The starting design was a 94-residue minibinder that lay with its first helix across a strand surface of the target, a ubiquitin Mut7-C domain-containing protein from Pseudomonadota (possibly just one domain of it).

Target sequence: MKITFKLFAGLSEFLPAGAVRNAITLEVPESCSLNDLIDQHRIPRDQVHLVLINGTSRQESERDDPILNGGDAVAMWPPVAGG

Starting design: GPAGLSESDIMTILLGFLYQGGEEEEDPEVVKLARELAKAILKKVGGKALYDEDNKISFGENGEFTISIDELMNAKSIKDKKKLLRKLIKEAKQ

Predicted starting complex, target first:
Amino acid sequence: MKITFKLFAGLSEFLPAGAVRNAITLEVPESCSLNDLIDQHRIPRDQVHLVLINGTSRQESERDDPILNGGDAVAMWPPVAGG
Amino acid sequence: GPAGLSESDIMTILLGFLYQGGEEEEDPEVVKLARELAKAILKKVGGKALYDEDNKISFGENGEFTISIDELMNAKSIKDKKKLLRKLIKEAKQ
């Protein structure tokens, strides 16, 4: 399935070549989880704070669940100061 | 399941666009203003429904409060970031 993967702030360093405007299209297995995306891009899990799927927030407890669908946009942000 | 955004979530989004590369140290006053804006947005329209399409971030069930992504990203200096955040805080408190 195809998804749009977006990484912001300091996480943008983990995007592979070919990313445009903090985004890249990925082909992933239908069983791919948020944590699979994080691990595949070598992002330390504790550097991922906010995760949106299609503009809505998903909890850390959902990151191993099969909640991704074809056409989804996934966006991630790191922790910020003053949290 | 899908959830509404908290103050911290909105603050994370705002600072993410203001400090795109992550190499720039976040100015404490900019962080304080971003938190203030996040509080004002949440009070005005709640943390319901967010989308980041077509260079916009919209908050509220009907997109009652909208921020330009390019405007955030184009505020390069600390002075410009503060000016933009103060403007947006006033708009959110109307």

Along that helix, binder residues D9, T12, I13, L15 and F17 covered a mostly hydrophobic patch formed by target F8, H49, L50, W77 and V80. The binder's N-terminal loop ran alongside target S57, R58 and E62. All structures and binding outcomes here were predicted by computer, and none was measured.

## Trial 1: I69M

Binder I69, in the third helix, had no steady contact with the target. All told, the I69M variant was predicted to bind more strongly, and it became the current lead. The methionine only grazed target F8. A longer, flexible side chain may reach the edge of the hydrophobic patch more easily, though so light a contact is a thin explanation.

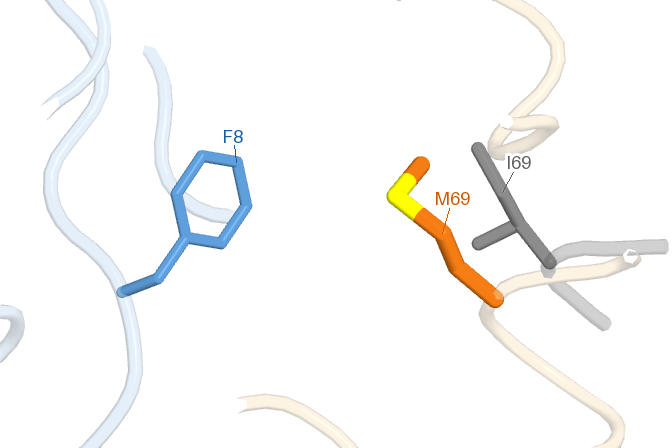
I69M beside target F8, with the old side chain in gray, the new one in orange and the target in blue. Only one of the repeated predictions is pictured each time, with dashes for its possible hydrogen bonds; the discussion ignores those that don't recur across predictions.

## Trial 2: G1K, Q20T, G21H

All three edits fell in binder loops. The backbone of G1 hydrogen-bonded to target E62, Q20 shared a backbone hydrogen bond with target G10, and G21 brushed that same glycine. The predicted effect on affinity was detrimental. K1 kept its bond and binder Y51 gained packing on target W77, but T20 and H21 only skimmed the target. Losing the bond to G10 may have mattered, although the edits were not tested separately.

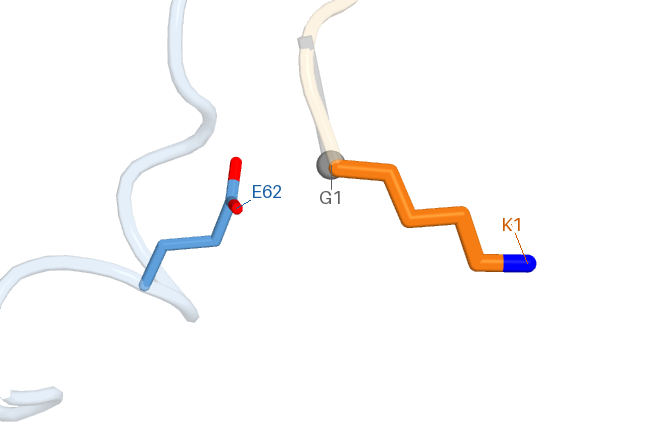
G1K with target E62.

## Trial 3: G1R, Q20L, K48Q

Binder G1 and Q20, bonded to target E62 and G10, were changed along with K48, a loop residue resting on target T56. According to the prediction, this variant bound far worse than the current lead. It could not be placed reliably on the target, leaving no new contacts to interpret and no way to single out an edit.

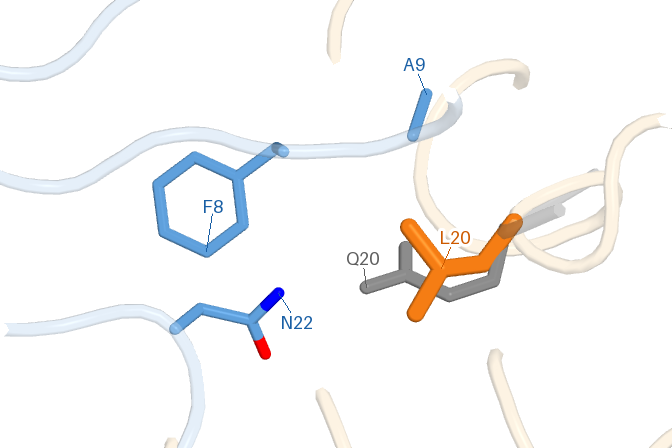
Q20L, laid onto the earlier design's pose, with target F8, A9 and N22.

## Trial 4: G1N, P2W, N55D

In the binder's loops, G1 bonded to target E62, P2 lay against target R58, and N55 hydrogen-bonded and packed with target R21. Taken together, the edits weakened predicted binding. D55 formed a salt bridge with R21, but N1 lost the E62 bond and W2 sat on target T56. Backbone bonds from binder A3 to target S57 and binder A49 to target G55 also disappeared. A displaced N-terminus plausibly cost more than the salt bridge returned.

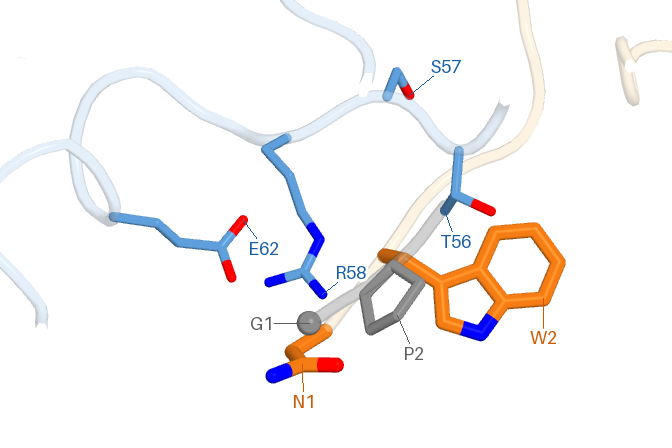
P2W and G1N with target T56, S57, R58 and E62.

## Trial 5: T12M, F17W, M73W

On the binder's first helix, T12 contacted target H49, L50 and W77, and F17 contacted target F8 and W77. M73, in the third helix, had no steady target partner. The computed effect on affinity was severely detrimental, and no dependable binding pose emerged. Larger side chains may have crowded the helix off its patch, or W73 may have disturbed the binder's own fold.

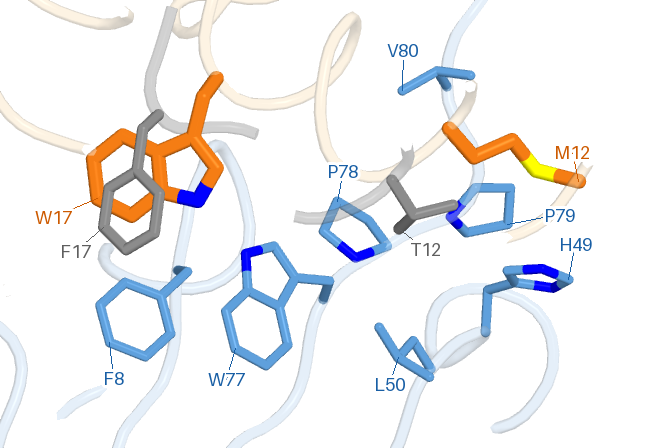
T12M and F17W among target residues including F8, H49, L50, W77 and V80.

## Trial 6: D9Q

Binder D9, early in the first helix, rested against target L50. The D9Q variant was predicted to bind worse than the current lead. Glutamine kept that contact, but binder P2 shifted from target R58 to T56, and binder A3 lost its hydrogen bonding to target S57. The cost therefore seems indirect, arising in the neighbouring loop.

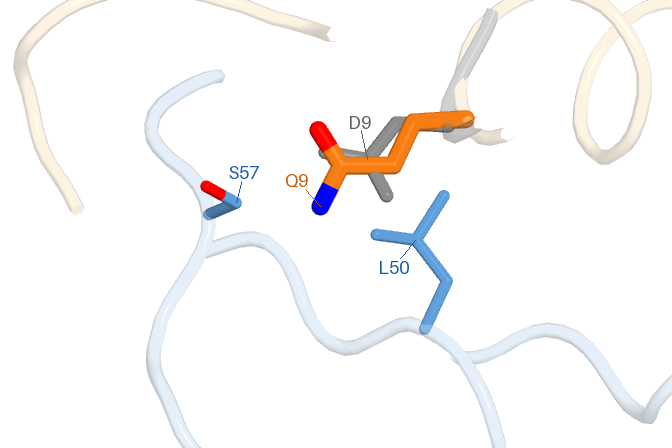
D9Q with target L50 and S57.

## Trial 7: L5F

Binder L5, in the N-terminal loop, made only light contact with target L52 and S57. Overall, the L5F variant was expected to bind much more weakly. Its position on the target was uncertain, so any reason is a guess, but a rigid aromatic ring may not fit where leucine did.

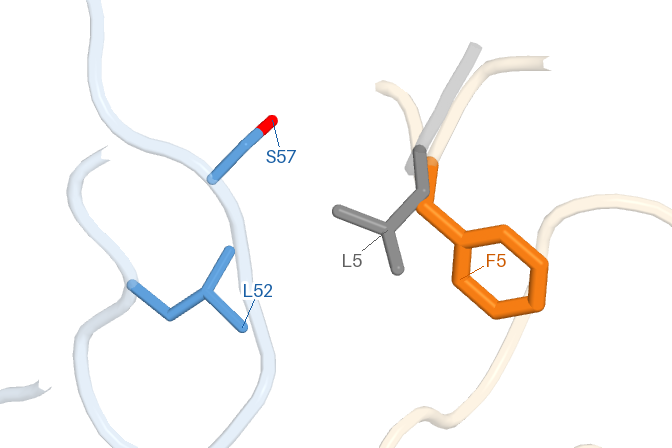
L5F with target L52 and S57.

## Trial 8: L5E

The same binder leucine, lightly touching target L52 and S57, became glutamate. The modelled effect on affinity was strongly detrimental, again without a trustworthy pose. With both a ring and a charge disfavored, this site probably needs leucine's shape as well as its hydrophobicity.

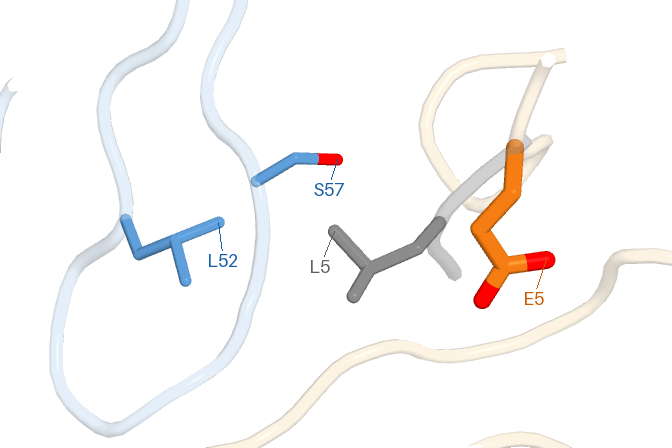
L5E beside target L52 and S57.

## Trial 9: M69D

Binder M69 just reached target F8 from the third helix. According to the prediction, M69D bound worse than the current lead. The aspartate made a salt bridge with target R21 instead. Exposed salt bridges often yield little because both charges must shed water, and a nonpolar side chain near F8 may have been worth more.

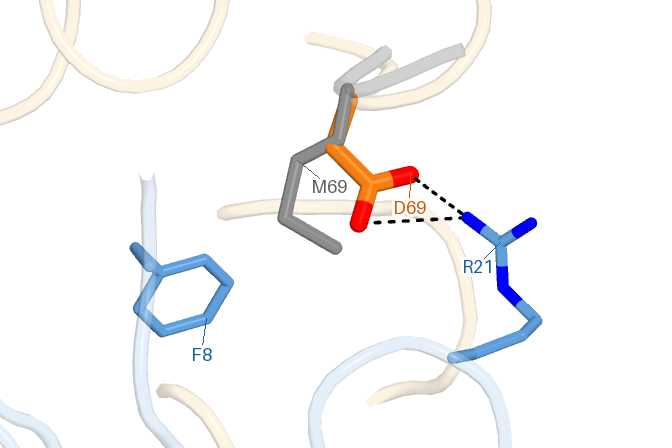
M69D with target F8 and R21.

## Trial 10: Y51F

Binder Y51, in the first strand, lay against target K6 and F8. All told, predicted binding was about the same, and the edit was not kept. The phenylalanine contacted target L52 and W77, while binder L5 settled onto target L52. Removing the hydroxyl apparently traded one packing arrangement for another of similar value.

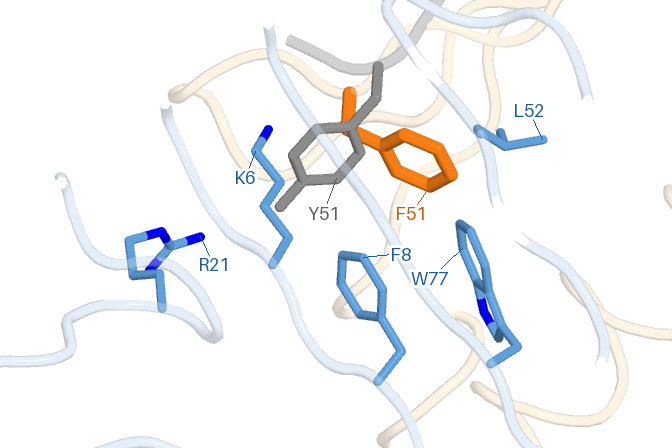
Y51F with target K6, F8, R21, L52 and W77.

## Trial 11: D9H

Binder D9, against target L50, was changed to histidine. Essentially no effect on affinity was predicted, so the current lead stayed. H9 held the L50 contact, though binder E26 lost a hydrogen bond to the backbone of target G82. A negative charge thus appears unnecessary at position 9.

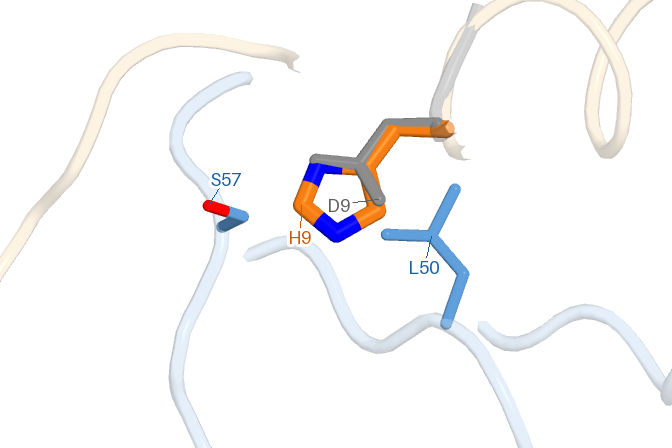
D9H with target L50 and S57.

## Trial 12: D52L

Binder D52, in the first strand, only brushed target K6. The D52L variant was predicted to bind better than the current lead and replaced it. The leucine packed against target F8 and W77, and its backbone hydrogen-bonded to K6. Those aromatic rings probably suit a nonpolar neighbour better than a carboxylate.

Elsewhere, binder L5 and M11 gained packing on target L52 and G82, respectively. The backbone bond to target G55 passed from binder A49 to binder L50, and binder E26 lost its bond to G82.

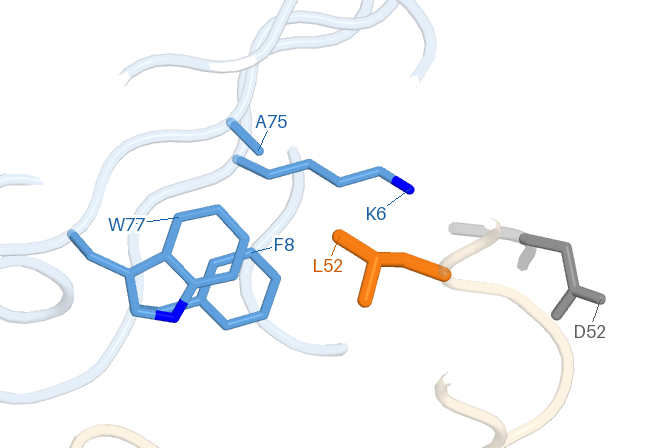
D52L with target K6, F8, A75 and W77.

## Trial 13: F17G

In the current lead, binder F17 leaned on target F8 from the first helix. On balance, the F17G variant was computed to bind more weakly. Glycine made no lasting contact, and binder L52 also came away from target F8 and W77. New contacts from binder L15 and E26 to target G82, and binder D54 to target R21, did not compensate. The ring likely supports the surrounding hydrophobic cluster, and glycine may also loosen the helix.

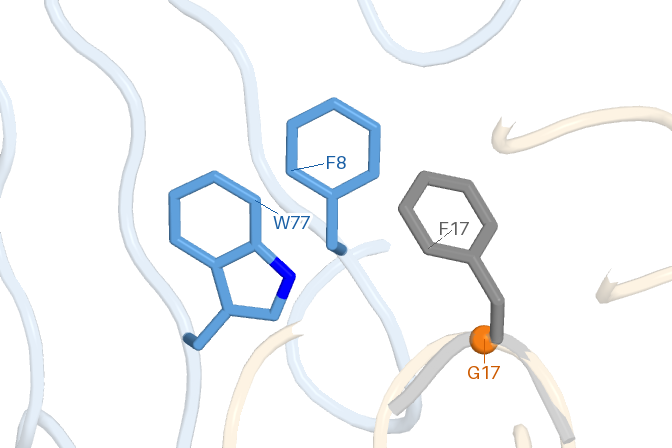
F17G with target F8 and W77.

## Trial 14: D9Q with D52L in place

Binder D9 still rested on target L50 when glutamine was tried in the updated background. The predicted effect on affinity was strongly detrimental. Q9 retained the contact, but binder L5 left target L52 and binder T12 left target H49. Both glutamine trials disturbed nearby contacts. Since histidine was tolerated, side-chain shape or flexibility is a likelier cause than lost charge.

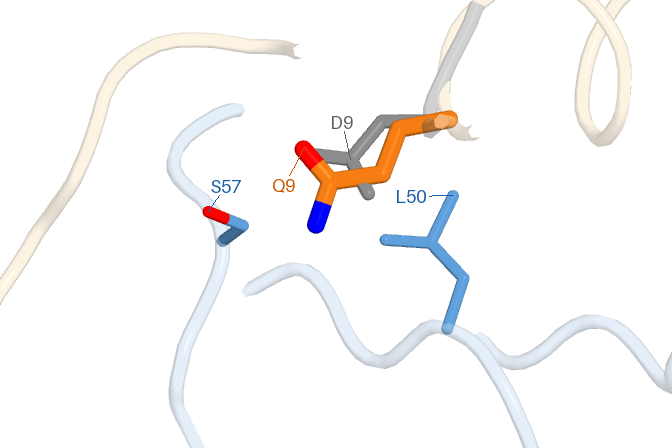
D9Q beside target L50 and S57.

## Trial 15: D9N, L15I, E26K

Binder D9 and L15 contacted target L50 and V80, respectively, while binder loop residue E26 lay against target A81 and hydrogen-bonded to its backbone. According to the prediction, the variant bound worse than the current lead. N9 and I15 kept their partners, but K26 only grazed A81, and binder M11 and R35 lost their contacts with target G82. A looser hold on the target's C-terminal tail is a plausible cause, though no single edit can be blamed.

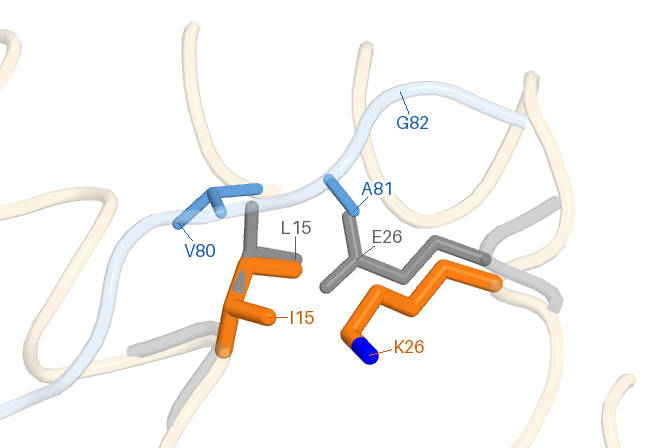
E26K and L15I with target V80, A81 and G82.

## Trial 16: D27P, V45T, A49K

Neither binder D27, in a loop, nor V45, in the second helix, touched the target steadily, and binder loop residue A49 just brushed target G55. All told, the variant was predicted to bind much more strongly, and it became the current lead. K49 now packed against G55, while P27 and T45 remained without steady target contacts. That hardly explains so large a gain. Proline might stiffen its loop, but the credit belongs to the three edits together.

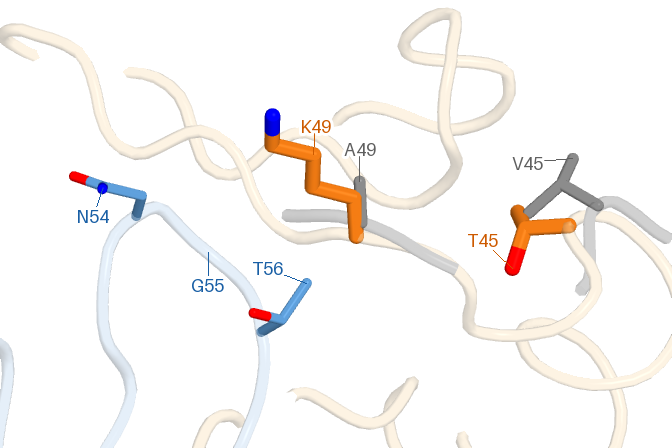
A49K and V45T with target N54, G55 and T56.

## Trial 17: P2Y, A3H, L50T

Binder P2 lay on target R58, and binder A3 shared a backbone bond with target S57. Binder L50, in the first strand, packed against target L52 and G55 and made a backbone bond to the latter. The expected effect on affinity was severely detrimental.

The backbone bonds survived and H3 gained contact with target Q59, but T50 lost the leucine's packing. Binder Y2 and K49 moved onto target T56, and binder L5 left target L52. Uncovering that target leucine may have been the main cost of the combined change.

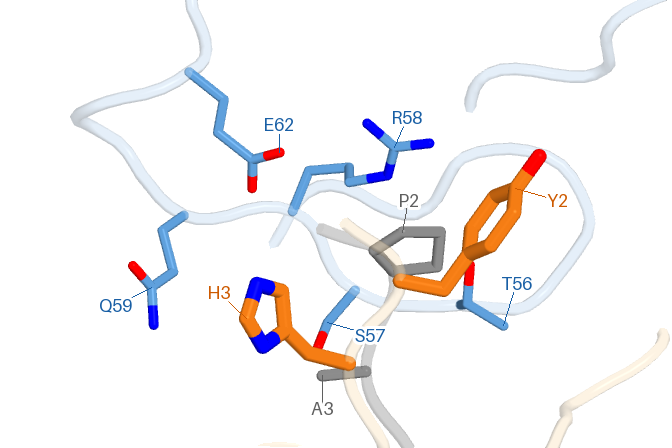
A3H and P2Y with target T56, S57, R58, Q59 and E62.

## Trial 18: A3Q

Binder A3 held target S57 through a bond between their backbones. The A3Q variant was predicted to bind about as well as the current lead and was not kept. Glutamine preserved the bond and added packing on target Q59, suggesting that this position contributes mainly through its backbone.

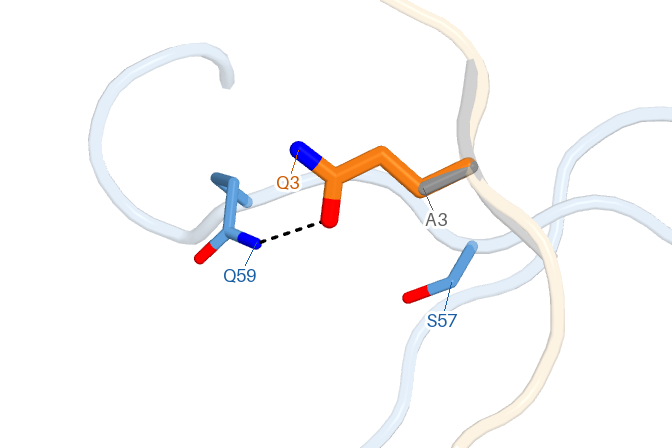
A3Q with target S57 and Q59.

## The resulting design

The best design came from trial 16 and carried D27P, V45T, A49K, D52L and I69M. It was predicted to bind far better than the start, with a confidently modelled interface.

Final sequence: GPAGLSESDIMTILLGFLYQGGEEEEPPEVVKLARELAKAILKKTGGKKLYLEDNKISFGENGEFTISMDELMNAKSIKDKKKLLRKLIKEAKQ

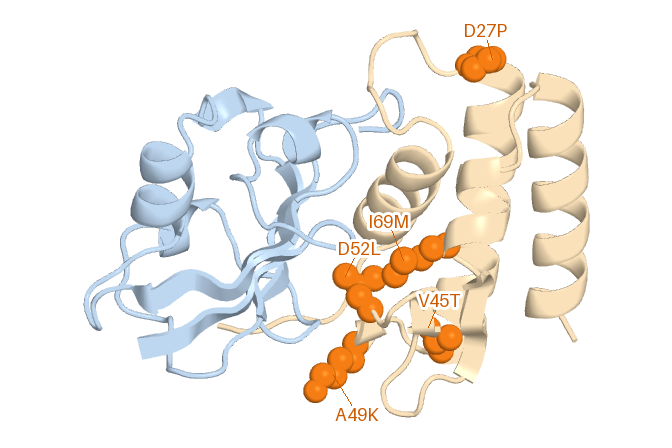
The whole final complex, with the target in pale blue, the binder in pale orange and side chains that differ from the start as orange spheres.

The predictions favor nonpolar cover over target F8, L50, W77 and V80, supplied by binder T12, I13, L15, an aromatic F17 and a leucine at 52, with methionine preferred at nearby 69. They also favor leucines at binder positions 5 and 50 against target L52. Binder P27, T45 and K49 are supported only as a set.

Around that core, the favored design kept backbone hydrogen bonds from binder G1, A3, L50 and L52 to target E62, S57, G55 and K6, respectively, while binder M11 and E26 held the target's tail. Binder position 9 accepted aspartate or histidine, position 3 alanine or glutamine, and position 51 tyrosine or phenylalanine.

On the binder, the predictions argue against phenylalanine or glutamate at 5, glutamine at 9, glycine at 17 and aspartate at 52 or 69. Added bulk at 1, 2, 12 or 17 and replacement of Q20 also look risky, although those changes were tried only in combinations. Neither variant that gained a salt bridge to target R21 improved predicted binding, so hydrophobic fit and intact backbone pairing look like the better priorities.